Editing a nanobody against a DUF5615 protein

The target is a bacterial DUF5615 domain-containing protein, possibly just one domain of it: MRFIADVNIPQLLITRLIDLDHNVLDIKKHNLEISDIEIIKIAKKESRVILTRDKDYIILVQFPRYQVPIIAIRLINQTDTQYITSKVLEFIKNNKESIILNSLTVIRENAATSYQYPL

The starting nanobody, numbered sequentially along its chain, is: QVQLQESGGGLVQPGGSLRLSCAASGLTSSIYFVGWFRQAPGKEREFVAMIRWRTGRTDYADSVKGRFTISRDNGKNTVYLQMDSLKPEDTAVYYCAAFTVGDEITPGRLVSGSWGQGTQVTVSS

This is the structural model for those sequences.
Amino acid sequence: MRFIADVNIPQLLITRLIDLDHNVLDIKKHNLEISDIEIIKIAKKESRVILTRDKDYIILVQFPRYQVPIIAIRLINQTDTQYITSKVLEFIKNNKESIILNSLTVIRENAATSYQYPL
Amino acid sequence: QVQLQESGGGLVQPGGSLRLSCAASGLTSSIYFVGWFRQAPGKEREFVAMIRWRTGRTDYADSVKGRFTISRDNGKNTVYLQMDSLKPEDTAVYYCAAFTVGDEITPGRLVSGSWGQGTQVTVSS
């Protein structure tokens, strides 16, 4: 799959996705001041899934024009990069690409929920 | 209970400016962002601008970027929308809204929002 990683995504997760032959656009390497709307535009243009730790995208996709594939990482422990990485990789491994590419996915400790578009 | 009151709408000529205010009461630490939205007759409500409550980080719809500026008063629970270089297509009812994101796993309850009653902006020669 093709991803765009928001500035707060752990480098370990980015590295593991690349090692699994995914294409990852790392925002940290390009523009730290980029807005969420600009990230959505890139995701649409380049057919990328947004990886984010922020709630902004959860709210923005309530509006149809901003609906793009998103994996929102909403774990309580946001400092354990190995834990975060394993939770995200486990989700990607165990779920169909076609579901991920048409959903807002929210990853929590007890569940990963994919909300299929339209919402 | 969050309550939002918009003001500052009116009639203005193309190229003109208006400043909208949103007076908020009852905001809690759970509010994630406050934003401006608009709805023209016969159209869906659309996003205009938002500000993250804790960080002050802002974002804008493409149609208003460079012309509109969202801001907040540091000492008051007031959010502003400075609207410059107004065009007829900016004519709409403008709404202020405050949002939280919950832990709810049930569809349709992931996001909770409070909305103001709206203020009319009309851009006409």

All structures and binding effects here are predicted, not measured.

What does I105V in the binder's CDR3 do?

Result: Computed binding is about unchanged, so the starting design remains the parent. I105 hydrogen bonds through its backbone to target Y115. The shorter valine loses that bond and only grazes target R108, T113 and Y115, at little apparent cost.

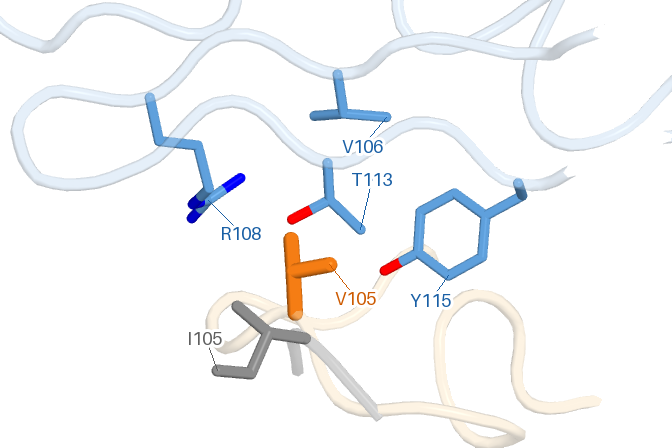
I105V near target R108, T113 and Y115, with the old side chain gray, the new one orange and target residues blue. Throughout, dashed lines are the polar contacts of just the one model drawn; only those that persist from model to model count as bonds in the text.

How about Y32W in CDR1, D59P in CDR2, and F99W and V101F in CDR3?

Result: Computed binding goes down sharply, with no reliable bound structure. In the parent, Y32 hydrogen bonds to target K55 and D56, D59 to target S35 and the backbone just beyond, and F99 and V101 rest on target I59. Larger rings may crowd this surface, and proline cannot replace aspartate's hydrogen bonds.

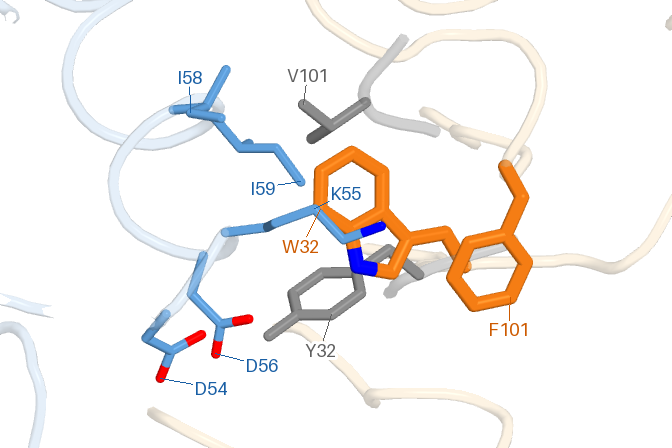
Y32W and V101F beside target K55, D56, I58 and I59.

What happens with F33R in CDR1, R52Y in CDR2 and T106V in CDR3?

Result: This design is expected to be a much weaker binder, and its placement is uncertain. F33R puts a charge where a ring lay against target I59, while R52Y removes salt bridges to target D54 and D56. Either could be costly. T106 only brushed target Y115.

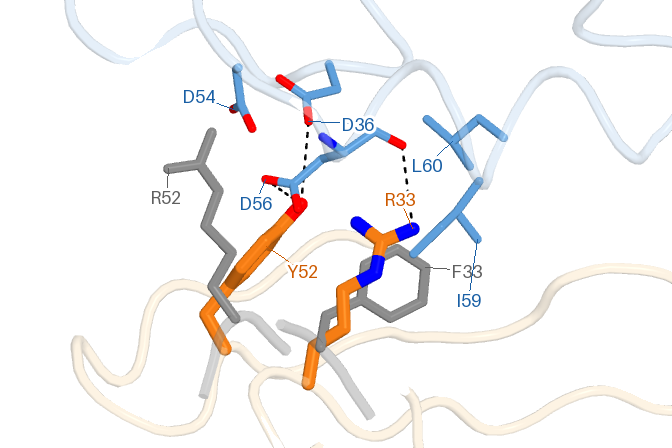
F33R and R52Y near target D54, D56, I59 and L60.

What about Y32F in CDR1 with F99Q, D103F and T106I in CDR3?

Result: Computed binding goes far down, and no dependable complex emerges. Y32F removes the hydroxyl available to target K55 and D56, and F99Q puts a polar group by hydrophobic target I59. Both are plausible causes, since D103 and T106 hardly reached the target.

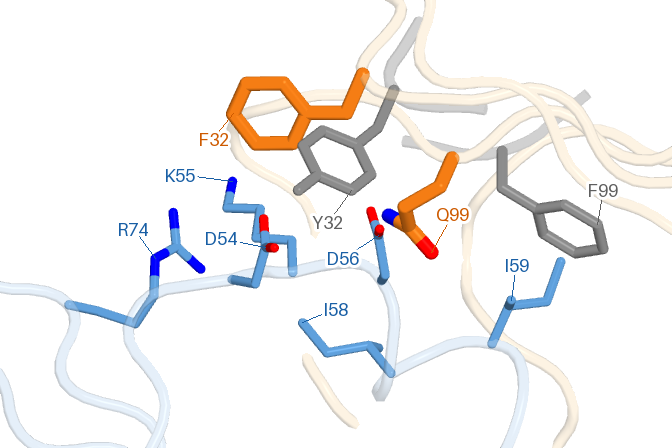
Y32F and F99Q near target K55, D56 and I59.

How does the binder fare with Y32M in CDR1, R52Y in CDR2, and T106I and L110Y in CDR3?

Result: It is expected to be a far weaker binder, without a trustworthy pose. The edits remove polar partners of target D54 and D56 and enlarge the leucine lying on target I58 and Y115. Their effects cannot be separated.

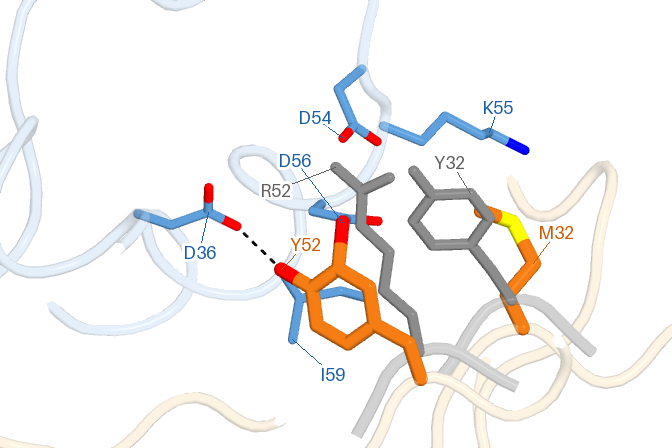
Y32M and R52Y near target D54, K55 and D56.

What comes of S30N, Y32R and F33I in CDR1 with G108S in CDR3?

Result: Computed binding goes up, and this design becomes the parent. R32 replaces tyrosine's hydrogen bonds with salt bridges to the target's acidic D54 and D56. I33 keeps the old contact with target I59 and adds D56 and L60, while positions 30 and 108 make no lasting contact. The matched charge and closer fit probably help, though neither is tested alone.

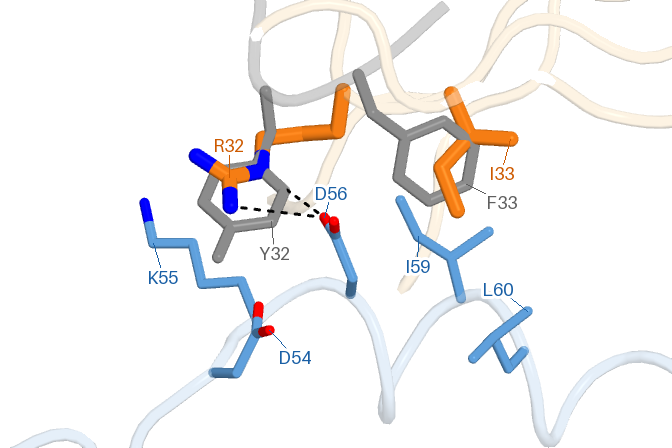
Y32R and F33I against target D54, D56, I59 and L60.

What if D59Y in CDR2 is combined with L110Q and V111Y in CDR3?

Result: Computed binding goes down steeply, leaving no credible pose. In this parent, D59 forms a salt bridge with target R65 and a hydrogen bond with target Y66. The design gives up that charge and also alters both hydrophobic side chains covering target I58.

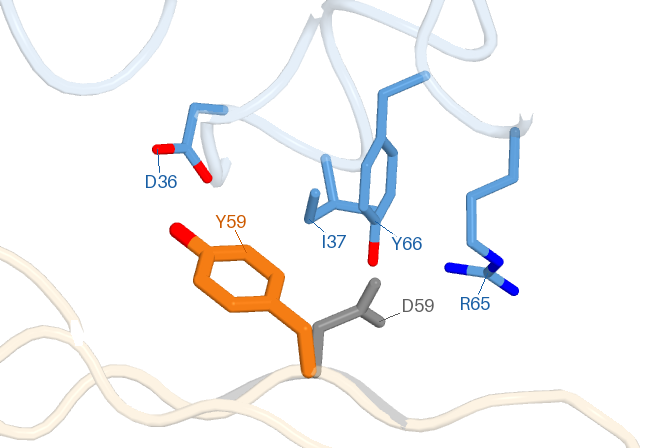
D59Y, laid onto the parent's pose, near target I37, R65 and Y66.

And I33H in CDR1, D59I in CDR2, and T106M and L110M in CDR3?

Result: A much weaker binder is expected, with no convincing placement. D59 again loses its charge, and polar histidine may suit target I59 and L60 poorly. The methionines replace residues beside target Y115, with unknown effect.

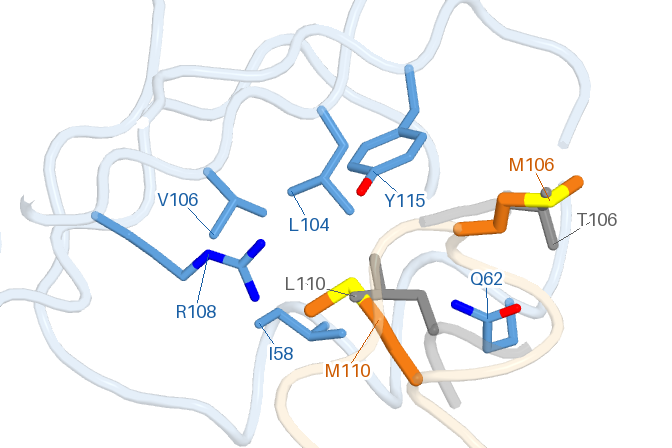
L110M and T106M near target I58, Q62 and Y115.

What does R52F in CDR2 do?

Result: This design is expected to be a stronger binder and becomes the parent. R52 had a salt bridge to target D36, whereas phenylalanine nestles against target D36, I37, D56 and L60. Covering this partly hydrophobic patch appears to be worth more than the charge pair. The earlier R52Y designs carried other edits, so they did not rule out a ring here.

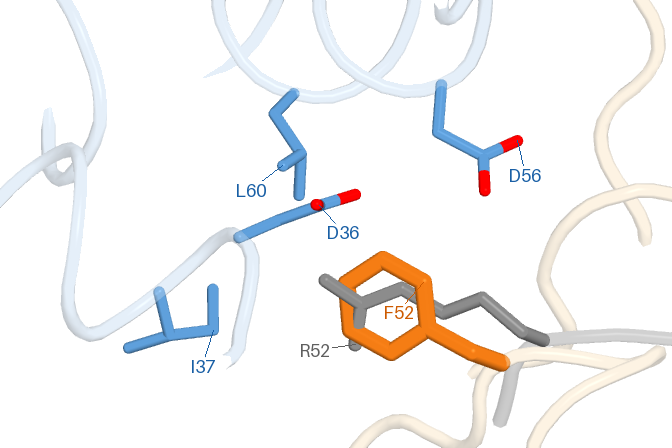
R52F among target D36, I37, D56 and L60.

What about E104S in CDR3?

Result: Computed binding goes up, and the edit joins the parent. Glutamate and serine both just skim target R108 and Y115, so the contacts do not explain the gain.

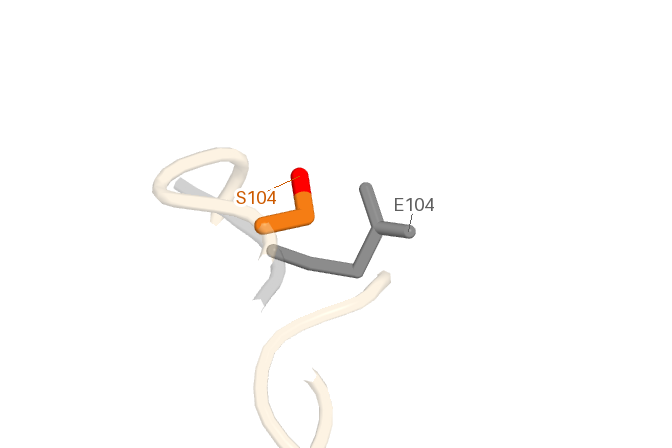
E104S, with no target residue close enough to draw.

How does D59F in CDR2 fare?

Result: Computed binding goes down by a wide margin. Phenylalanine still touches target I37 but loses the salt bridge to R65 and the hydrogen bond to Y66. This lone edit suggests that a hydrophobic ring cannot replace those polar links.

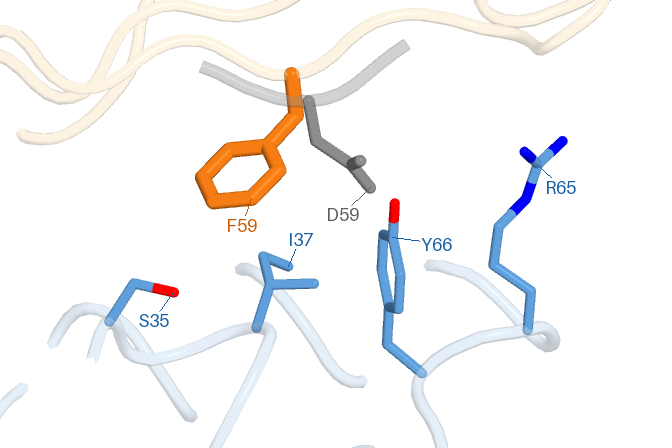
D59F near target I37, R65 and Y66.

What follows from R54E and R57Q in CDR2 with P107I and V111Y in CDR3?

Result: The design is expected to be a far weaker binder, and its pose shifts. Y111 lies on target F63 and P64, away from valine's place on I58, I59 and Q62. I107 adds target Y117, but Q57 loses a hydrogen bond to target E33, and E54 makes no stable contact. Binder R32 also loses its salt bridge to target D54. The bulky tyrosine may drive the shift, though it is not isolated.

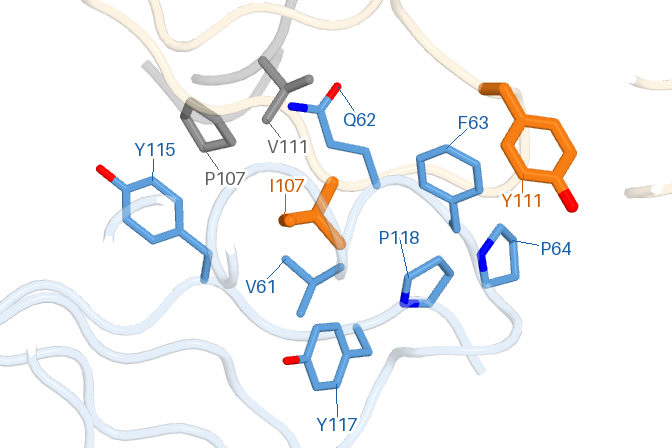
P107I and V111Y near target F63, P64, Y115 and Y117, with the old binder laid onto the new pose.

What does D59N in CDR2 do?

Result: Computed binding again goes down sharply. Asparagine is nearly aspartate's shape, yet it keeps only target I37 and loses R65 and Y66. Together with D59F, this points to the negative charge as the feature that matters.

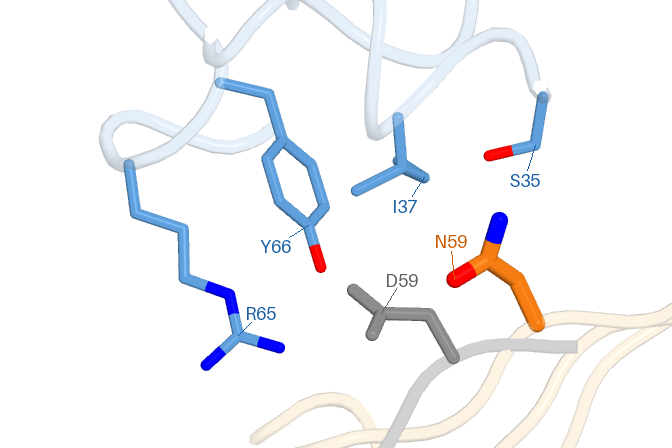
D59N near target I37, R65 and Y66.

How about I33L in CDR1?

Result: This design is expected to be a weaker binder. Leucine keeps isoleucine's contacts with target I59 and L60 and also touches D56, so no lost contact explains the drop. Isoleucine's branching may simply fit better.

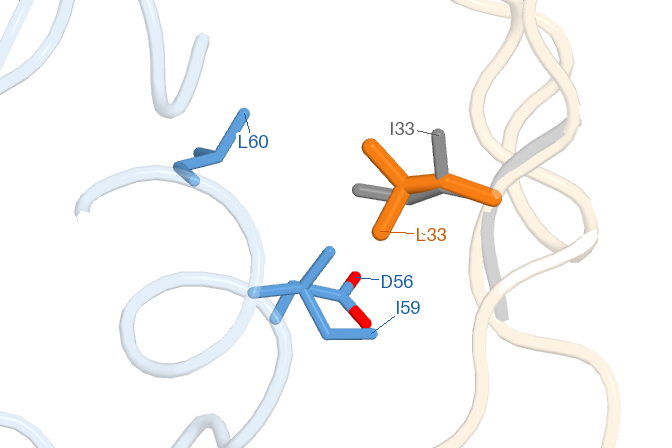
I33L against target D56, I59 and L60.

What happens with G113A in CDR3?

Result: Computed binding holds about level, and the parent stays. Neither residue keeps contact with the target, so the added methyl group probably has little to affect.

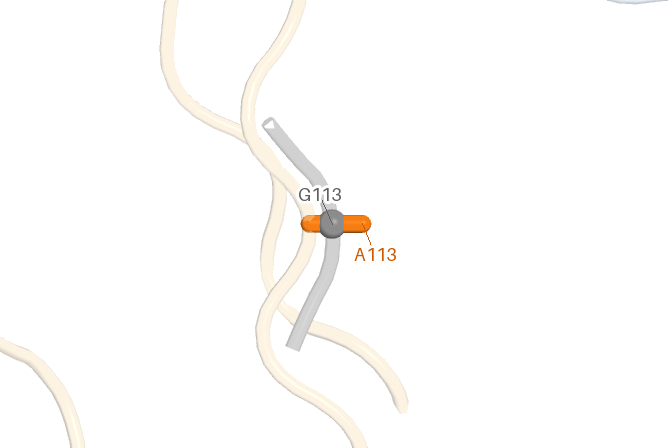
G113A, with no target residue near enough to show.

What about D59L in CDR2 with F99I, V101L and I105W in CDR3?

Result: Computed binding goes far down, with no reliable pose. Losing D59's charge may be enough to explain it. The design also reshapes F99 and V101, which between them cover target I58, I59 and F63, and adds a large ring where I105 bonds to target Y115.

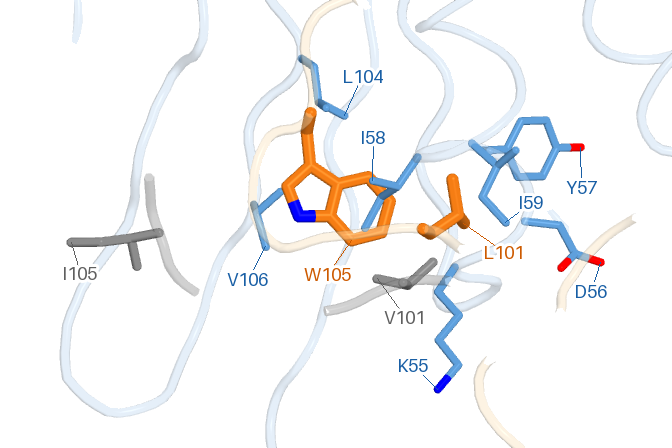
I105W and V101L, laid onto the parent's pose, near target K55, I58, I59 and V106.

What does T106Y in CDR3 do?

Result: Computed binding hardly moves, so the edit is not kept. Threonine has no steady partner and tyrosine only brushes target Y115, suggesting a position at the rim of the interface.

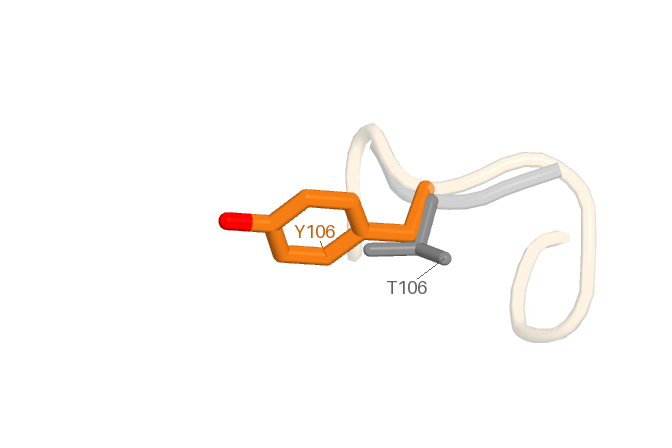
T106Y, with no target residue close enough to draw.

What comes of M50F and R57S in CDR2 with I105P in CDR3?

Result: The design is expected to be a stronger binder and becomes the parent. F50 keeps methionine's contacts with target L60 and Y66 and adds F63. S57 gives up a hydrogen bond to target E33 and now barely reaches S35, while P105 preserves the backbone bond to target Y115. Fuller aromatic packing is a plausible reason for the gain, but no edit is tested alone.

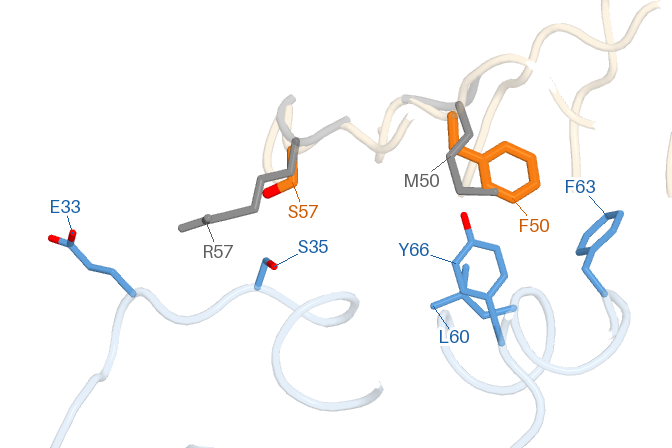
M50F and R57S near target S35, L60, F63 and Y66.

This last parent is the best design overall, carrying S30N, Y32R, F33I, M50F, R52F, R57S, E104S, I105P and G108S. It is expected to be a much stronger binder than the start, and its interface is predicted with confidence. Its sequence is: QVQLQESGGGLVQPGGSLRLSCAASGLTSNIRIVGWFRQAPGKEREFVAFIFWRTGSTDYADSVKGRFTISRDNGKNTVYLQMDSLKPEDTAVYYCAAFTVGDSPTPSRLVSGSWGQGTQVTVSS

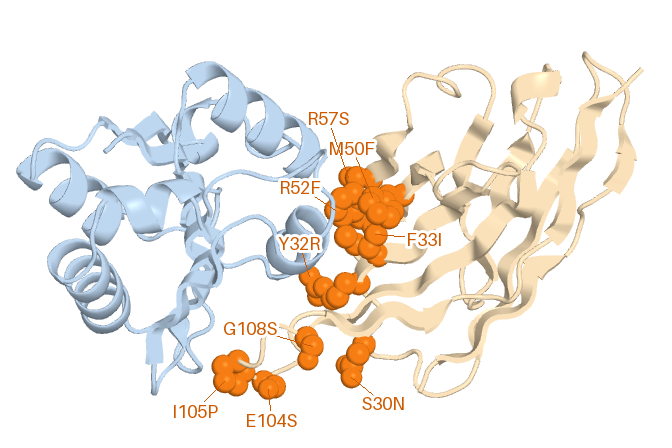
The final complex, with the target pale blue, the binder pale orange and side chains that differ from the start as orange spheres.

For this target, the predictions favor a hydrophobic center flanked by matched charges. The target's I37, I58, I59, L60, F63 and Y66 are covered by the binder's I33, F50, F52, F99, V101 and V111, with phenylalanine favored over arginine at 52 and isoleucine over leucine at 33. On one side, binder R32 meets target D54 and D56. On the other, binder D59 pairs with target R65 and Y66. Binder P105, P107 and L110 hold target Y115, while 106 and 113 seem to matter little.

Above all, the predictions argue against removing the negative charge at binder position 59. They also caution against bulky rings at binder 101 and 111 and polar side chains at 33 and 99, though that evidence comes only from combined edits.